Interviewer: The target is an HTH luxR-type domain-containing protein from Roseobacteraceae.

Target sequence: MSGLGHRESQIARDYASGESYQQIADRLCLAPSTVRTHLAAIYRKLGVSSKLDLRDRLGAGALHGGSLRDRN

Starting antibody Fv, numbered sequentially along each chain: VH: EVQLQQSGAELVRAGSSVKMSCKASGYTFTKQPMNWVKQRPGQGLEWIGYIFPGNGRTKYNEKFKGKTTLTVDKSSSTAYMQLRSLTSEDSAVYFCARRRMDGDIIAMDYWGQGTTLTVSS VL: DIQMTQTTSSLSASLGDRVTISCRASQDIEDFLNWYQQKPDGTVKLLIYYADDLYSGVPSRFSGSGSGTDYSLTISNLEQEDIATYFCQQGFSTPFTFGGGTKLEIK

Co-folded model of the target and the binder:
Amino acid sequence: MSGLGHRESQIARDYASGESYQQIADRLCLAPSTVRTHLAAIYRKLGVSSKLDLRDRLGAGALHGGSLRDRN
Amino acid sequence: EVQLQQSGAELVRAGSSVKMSCKASGYTFTKQPMNWVKQRPGQGLEWIGYIFPGNGRTKYNEKFKGKTTLTVDKSSSTAYMQLRSLTSEDSAVYFCARRRMDGDIIAMDYWGQGTTLTVSS
Amino acid sequence: DIQMTQTTSSLSASLGDRVTISCRASQDIEDFLNWYQQKPDGTVKLLIYYADDLYSGVPSRFSGSGSGTDYSLTISNLEQEDIATYFCQQGFSTPFTFGGGTKLEIK
Repeated sequence: MSGLGHRESQIARDYASGESYQQIADRLCLAPSTVRTHLAAIYRKLGVSSKLDLRDRLGAGALHGGSLRDRN
Repeated sequence: EVQLQQSGAELVRAGSSVKMSCKASGYTFTKQPMNWVKQRPGQGLEWIGYIFPGNGRTKYNEKFKGKTTLTVDKSSSTAYMQLRSLTSEDSAVYFCARRRMDGDIIAMDYWGQGTTLTVSS
Repeated sequence: DIQMTQTTSSLSASLGDRVTISCRASQDIEDFLNWYQQKPDGTVKLLIYYADDLYSGVPSRFSGSGSGTDYSLTISNLEQEDIATYFCQQGFSTPFTFGGGTKLEIK
């Protein structure tokens, strides 16, 4: 994903797929506020402002870009 | 200090259009979306939409699609909202509000003073 | 669309009281619940974000709580300046939606 770091890309995909920020925090052993900080940065970098908007943004990219986050 | 200064009150005829402004200062205008909110007495607050000034990307409440156009002028750090085909239902106070997306905050943390629109028949 | 409901439209309380304002969402909003204060002059300010985080510069007598669909704002030790209308708002999904507001009067 353009402009997202590795952790941000993982969080963006997981959040867009339906996980709550709390579920992501628990699974990654992060504070919930840390996940929210990542979500704010993801939103800014992608120009989106909601979970649905993020899902649409990533779905469009996935359709055209194939495996967005499969490398490394 | 963040400030959002909105244009003055408008009295316009039904059927016409109006364009109101929201001048931002005290932050990087292109990094946070600008939101617009309608307030009619007795109906509370309605979100109209947002614009991301960095790339012009917009999202509209479906209720206001066709009624509204959101734009920005990056060089003057000013957001605009145009309302078309005005009716009495459009008489309201309209706010601009920055939706901060920084640190762990995702919220409308600064609001303009509001622009009162009165639509006359 | 996610409906936000504040069942109490008007509330009257005395100085020094503790008041609680409720807000219910029509579906789980994952703590993306903000509280705003609108003063009688129309000025709007953010109080609480993410259900329970106090915005910078807001007095500590304001606090938020709740999760899922049920949220509340508590004002302890009520002061004259707290005369306002209080709105909840979900920021989870567009269209972002507000509760109908709760007008607080001091008597």

Designer: Every structure and binding outcome here is computed, not measured.

Interviewer: The first step is heavy R99E. Arg99 hydrogen-bonds to the side chain and backbone of target Ser49. Should I expect binding to hold or change?

Designer: Change, for the worse, in the prediction. No reliable pose emerges. Glutamate probably cannot replace arginine as a hydrogen-bond donor.

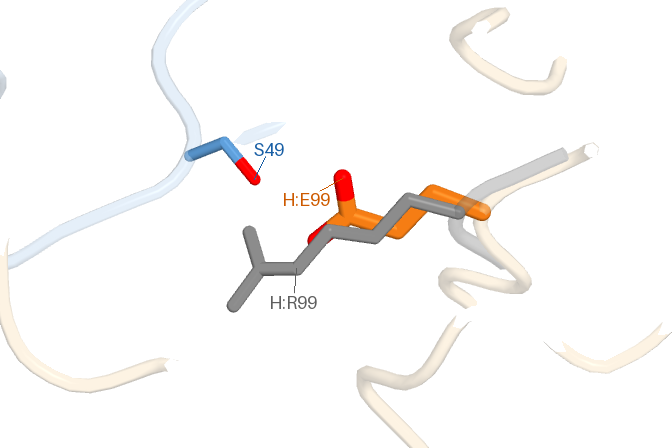
Heavy R99E beside target Ser49, with old side chains gray, new ones orange and target residues blue. These views use one predicted model apiece and draw its polar contacts as dashes; the description keeps to bonds found in a majority of the models.

Interviewer: Heavy Pro33 grazes target Ser49. Does P33S disrupt association?

Designer: Yes, modelled association suffers. Serine still grazes Ser49, but heavy Met101 loses its packing against target Arg44 and Ser49. Proline's rigidity may support the neighboring loop.

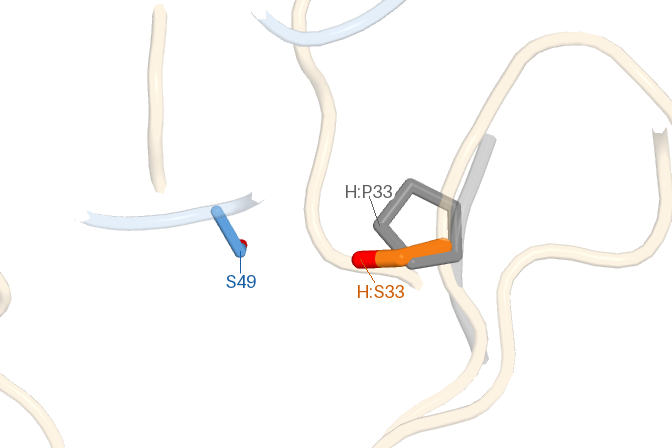
Heavy P33S beside target Ser49.

Interviewer: Heavy Asp102 lightly touches target Ala40 and Arg44. Is the D102E variant a weaker or stronger partner?

Designer: Neither, as predicted. The longer acid makes the same faint contacts, and the parent stays.

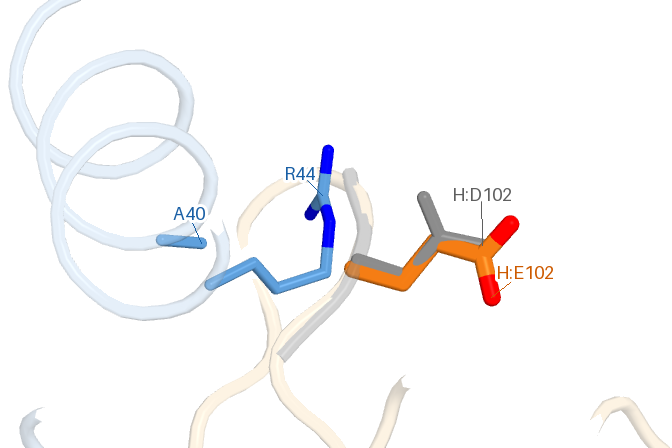
Heavy D102E near target Ala40 and Arg44.

Interviewer: Next is heavy K31E+R99K+M101Q. Lys31 brushes target Arg44, Arg99 bonds to Ser49, and Met101 lies against Tyr43, Arg44 and Ser49. Is this bad news for binding?

Designer: No, the prediction is good news, and this becomes the parent. Glu31 rests against target Arg44, Lys99 keeps both Ser49 bonds, and Gln101 adds hydrogen bonds to Ser49 and the Val48 backbone. Heavy Asp102 gains a salt bridge to Arg44. Better charge matching and extra bonds may help, but no single change can take the credit.

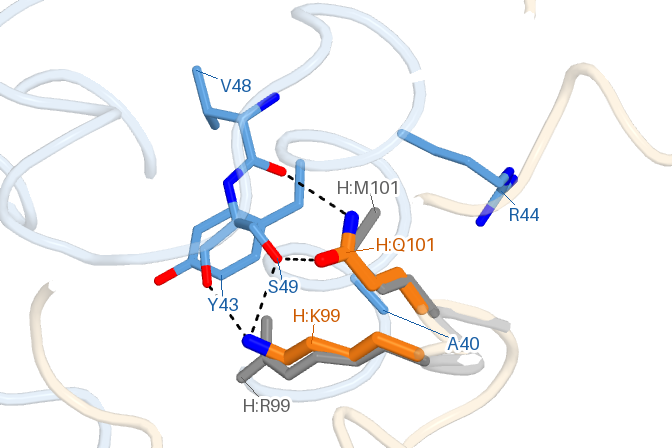
Heavy M101Q+R99K with target Ala40, Tyr43, Arg44, Val48 and Ser49.

Interviewer: Heavy Glu31 contacts target Arg44, heavy Ile106 meets Leu39, Ala40 and Tyr43, and light Phe96 covers Ser49 and Ser50. Verdict on heavy E31Q+I106M plus light F96L?

Designer: Highly detrimental to predicted binding, with no dependable pose. A charge disappears and two packing side chains are reshaped, so the cause is unresolved.

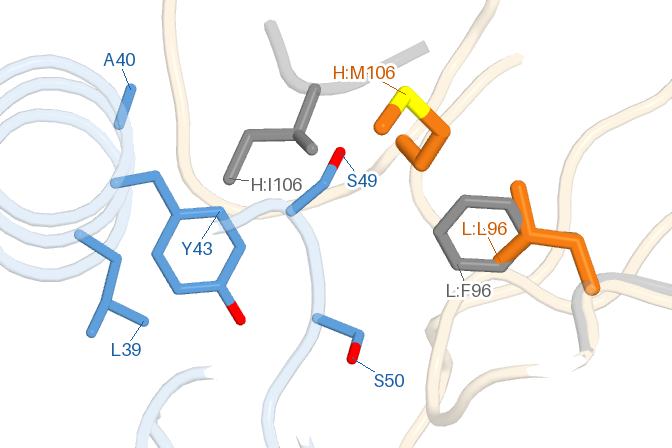
Heavy I106M and light F96L, overlaid on the parent's pose, with target Leu39, Ala40, Tyr43, Ser49 and Ser50.

Interviewer: Light Phe32 leans on target Tyr21. Should I expect F32L to leave binding intact?

Designer: Expect a computed improvement, which we keep. Leucine only skims target Tyr15, while light Asp31 moves its hydrogen bond from target Tyr21 to Gln22. The smaller side chain may let this loop settle better.

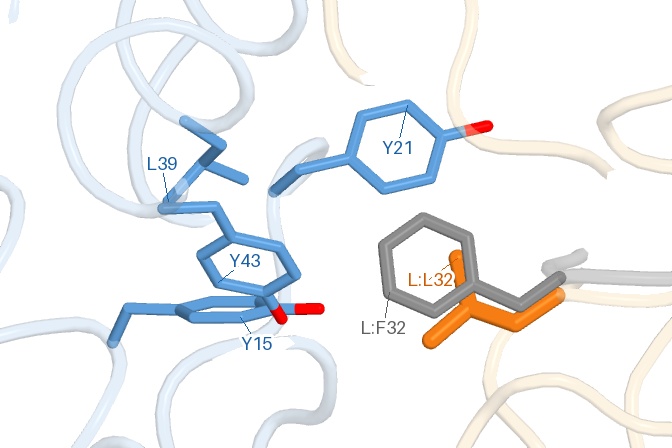
Light F32L among target Tyr15, Tyr21, Leu39 and Tyr43.

Interviewer: Does light F96Y disrupt association? Phe96 sits against target Ser49 and Ser50.

Designer: Yes, predicted association weakens, although tyrosine hydrogen-bonds to Ser49's side chain and backbone. Those bonds may not repay the lost packing and the cost of taking a hydroxyl out of water.

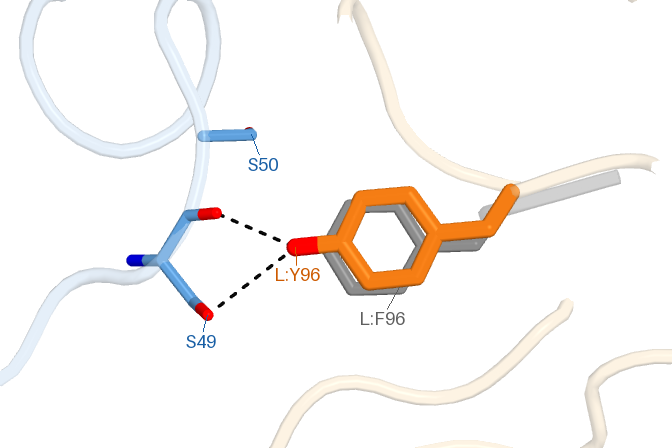
Light F96Y beside target Ser49 and Ser50.

Interviewer: Light Ser93 rests against target Leu52. Does S93G make a weaker or stronger partner?

Designer: Stronger, the prediction suggests, so it joins the parent. Glycine itself makes little contact, but neighboring light Phe92 gains a backbone-to-backbone hydrogen bond with target Leu52, and light Leu32 now reaches Tyr21. Glycine's flexibility plausibly permits that fit.

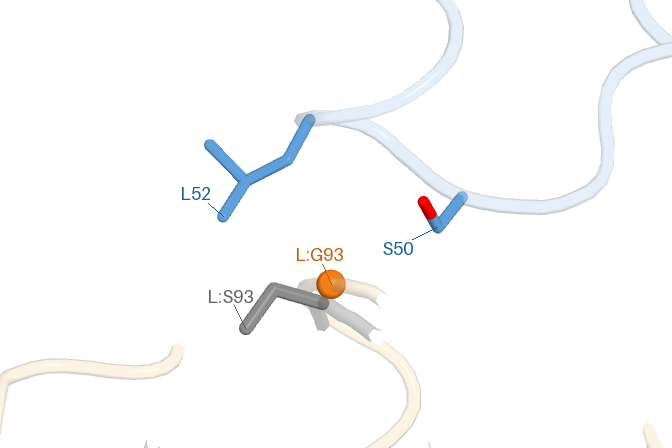
Light S93G near target Ser50 and Leu52.

Interviewer: Heavy Pro33 grazes target Ser49, heavy Arg57 meets Gly47 near the target's own Arg57, and light Asp31 bonds to Gln22. Is heavy P33Y+R57D plus light D31H bad news?

Designer: Yes, very bad for predicted binding. Tyr33 bonds to the target Val48 backbone, but Asp57 and His31 make no lasting contact, and heavy Phe52 leaves target Gly47 and Val48. Tyrosine may crowd that loop, though any of the three could be responsible.

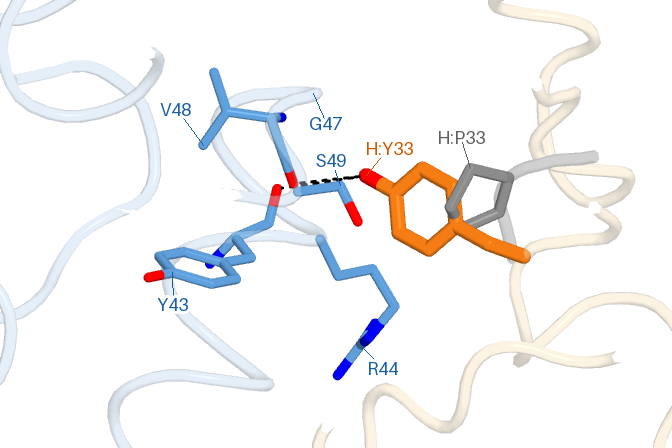
Heavy P33Y with target Tyr43, Arg44, Gly47, Val48 and Ser49.

Interviewer: Heavy Gln32 brushes target Arg44, while heavy Asp104 and light Asp53 both form salt bridges with Arg36. Verdict on heavy Q32N+D104R plus light D53Q?

Designer: Severely detrimental in the model, and the pose shifts. Asn32 and Gln53 lose contact, while Arg104 lies against target Arg36. Trading two salt bridges for a like-charge encounter is a likely cause.

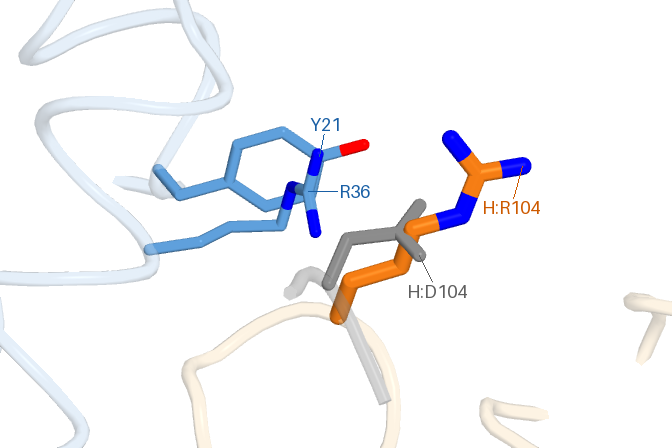
Heavy D104R with target Tyr21 and Arg36, the parent overlaid on the new pose.

Interviewer: Light Phe92 contacts target Lys51 and Leu52 through packing and backbone hydrogen bonds. Should I expect F92Y to alter binding?

Designer: No, predicted binding is essentially intact, and the parent stays. Tyrosine keeps all those contacts, which apparently depend on the ring and backbone the two residues share.

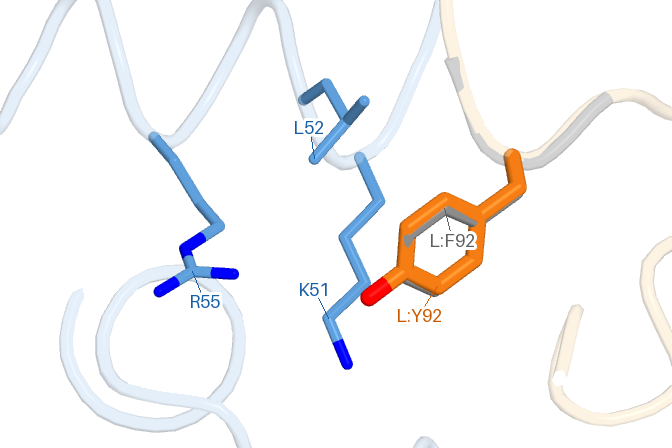
Light F92Y beside target Lys51, Leu52 and Arg55.

Interviewer: Light Asp31 hydrogen-bonds to target Gln22. Does D31Y disrupt association?

Designer: No, computed association is about the same, so we keep aspartate. Tyrosine also bonds to Gln22 and lies against it and Tyr21, but light Glu30 loses its packing with target Lys51, perhaps offsetting the gain.

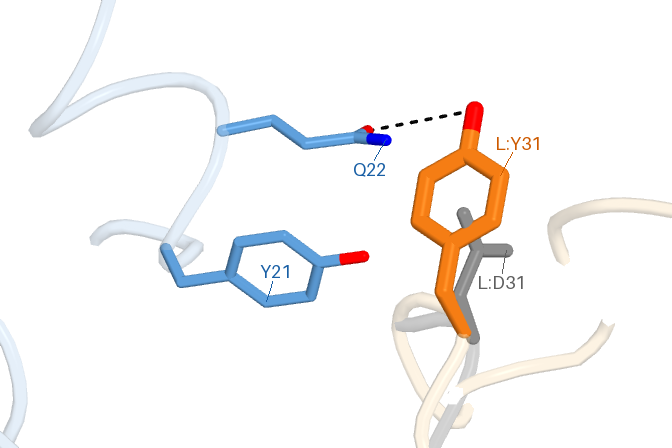
Light D31Y beside target Tyr21 and Gln22.

Interviewer: Light Glu30 touches target Ser20 and forms a salt bridge with Lys51. Is E30L weaker or stronger?

Designer: Much weaker, by prediction. Leucine still touches Lys51 but cannot pair with its charge, and heavy Gln101 and Ile106 also lose contacts. The salt bridge probably helps hold the whole binder in position.

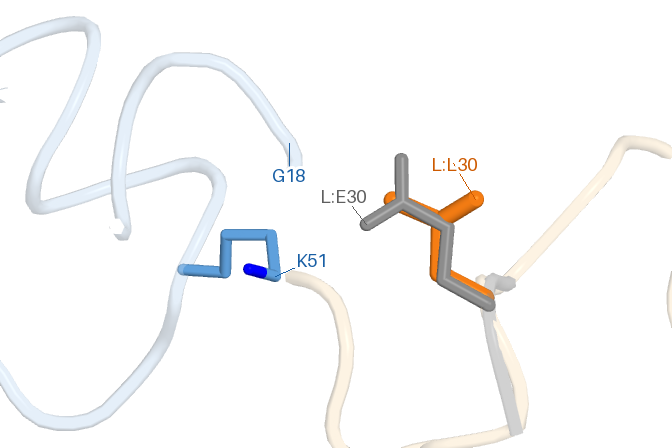
Light E30L with target Gly18 and Lys51, the parent overlaid on the new pose.

Interviewer: Now heavy Q32Y+K99E+Q101I. Gln32 brushes target Arg44, Lys99 bonds twice to Ser49, and Gln101 bonds to Arg44, Val48 and Ser49. Bad news?

Designer: Yes, predicted binding falls sharply. Tyr32 makes no stable contact, Glu99 lacks the bond to the Ser49 backbone, and Ile101 drops the Val48 and Ser49 bonds. Losing donors around this target loop is a plausible cause, echoing R99E, though these changes are not separated.

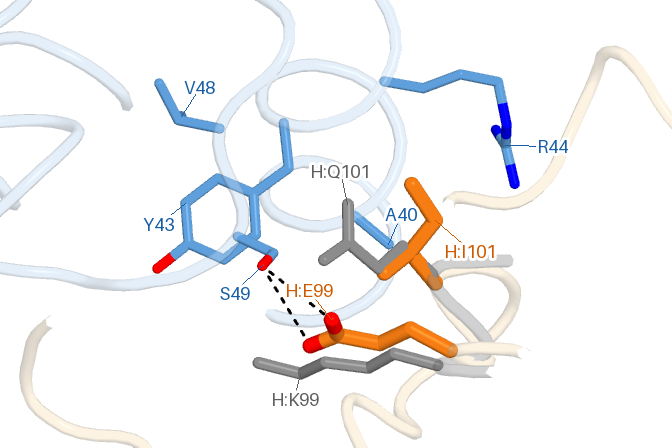
Heavy Q101I+K99E with target Ala40, Tyr43, Arg44, Val48 and Ser49.

Interviewer: Heavy Ile105 only just reaches target Ala40. Verdict on I105H?

Designer: Strongly detrimental, as modelled. Histidine holds no contact, heavy Asp102 loses its bridge to target Arg44, and light Leu32 leaves Tyr21. Isoleucine's faint contact hardly explains so large a loss; it may brace its own loop.

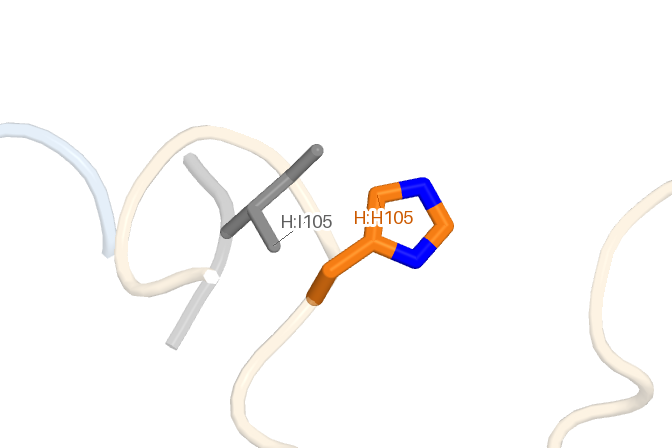
Heavy I105H, with no target residue close enough to draw.

Interviewer: Heavy Gln101 bonds to target Arg44, Val48 and Ser49, Asp104 pairs with Arg36, and Ile106 meets Leu39, Ala40 and Tyr43. Should I expect heavy Q101F+D104S+I106D to change binding?

Designer: Yes, greatly for the worse in the prediction. Phe101 lies against target Leu39, Ala40 and Tyr43 without hydrogen bonds, Ser104 scarcely reaches Arg36, and Asp106 disengages. An acid probably suits that nonpolar patch poorly, but all three changes sacrifice something.

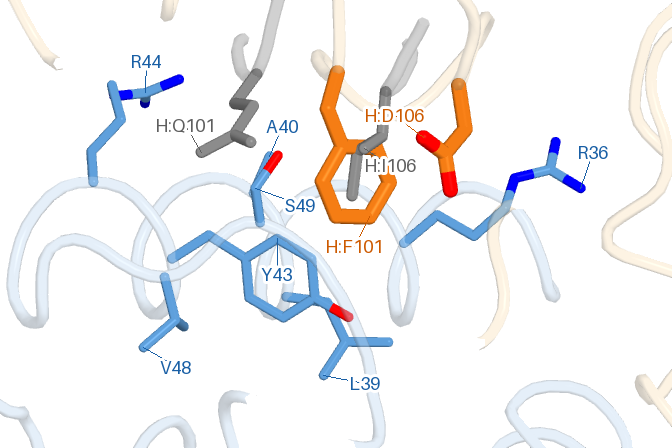
Heavy Q101F+I106D with target Arg36, Leu39, Ala40, Tyr43, Arg44, Val48 and Ser49.

Interviewer: Heavy Phe52 covers target Gly47 and Val48. Does F52Y disrupt association?

Designer: No, predicted association hardly moves, and the parent stays. Tyrosine keeps that packing and adds hydrogen bonds to the target Tyr43 and Val48 backbones. These may merely replace bonds to water.

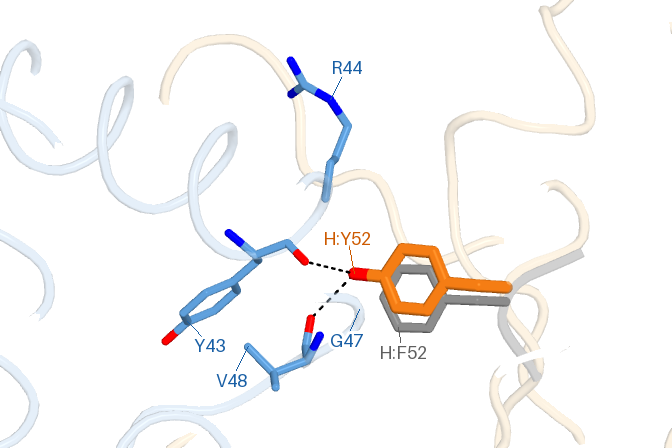
Heavy F52Y with target Tyr43, Arg44, Gly47 and Val48.

Interviewer: What about heavy Q101F alone, replacing the glutamine that bonds to target Arg44, Val48 and Ser49? Weaker or stronger?

Designer: Weaker, the model indicates. The ring touches more of the target and the backbone bond to Arg44 survives, but the Val48 and Ser49 bonds go, as does heavy Asp102's salt bridge. Polar pairing seems worth more here than bulk.

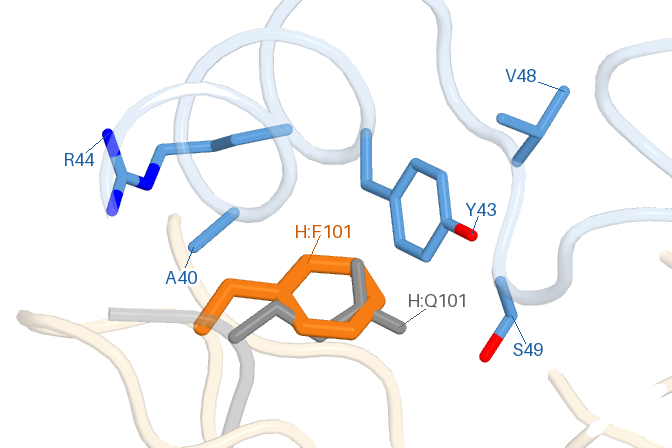
Heavy Q101F with target Ala40, Tyr43, Arg44, Val48 and Ser49.

Interviewer: Which design is best overall?

Designer: The one carrying heavy K31E+R99K+M101Q and light F32L+S93G. It is predicted to bind far better than the start, with a confidently modelled interface.

Final sequence: VH: EVQLQQSGAELVRAGSSVKMSCKASGYTFTEQPMNWVKQRPGQGLEWIGYIFPGNGRTKYNEKFKGKTTLTVDKSSSTAYMQLRSLTSEDSAVYFCARKRQDGDIIAMDYWGQGTTLTVSS VL: DIQMTQTTSSLSASLGDRVTISCRASQDIEDLLNWYQQKPDGTVKLLIYYADDLYSGVPSRFSGSGSGTDYSLTISNLEQEDIATYFCQQGFGTPFTFGGGTKLEIK

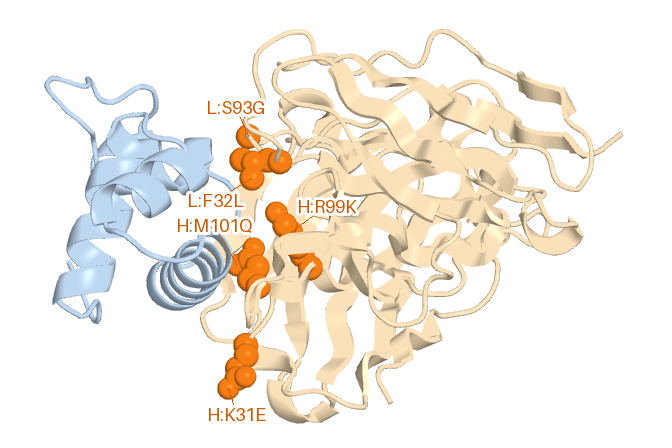
The final complex, with the target pale blue, the binder pale orange and side chains differing from the start as orange spheres.

Interviewer: What does this target want from a binder?

Designer: The predictions favor hydrogen-bond donors around target Val48 and Ser49, supplied by heavy Lys99 and Gln101. They favor acids facing its positive residues: light Glu30 for Lys51, heavy Asp102 for Arg44, and heavy Asp104 with light Asp53 for Arg36, although that pair is only altered alongside other changes.

Nonpolar side chains complete the fit, with heavy Ile106 on target Leu39, Ala40 and Tyr43, and light Phe96 on Ser49 and Ser50. Either phenylalanine or tyrosine serves at heavy 52 and light 92. Leucine at light 32 and glycine at light 93 are preferred to the larger originals.

The predictions argue against an acid at heavy 99, phenylalanine at heavy 101, a hydroxyl at light 96 and removing the charge at light 30. They also favor keeping heavy Pro33 and Ile105, which appear to matter despite making little contact with the target.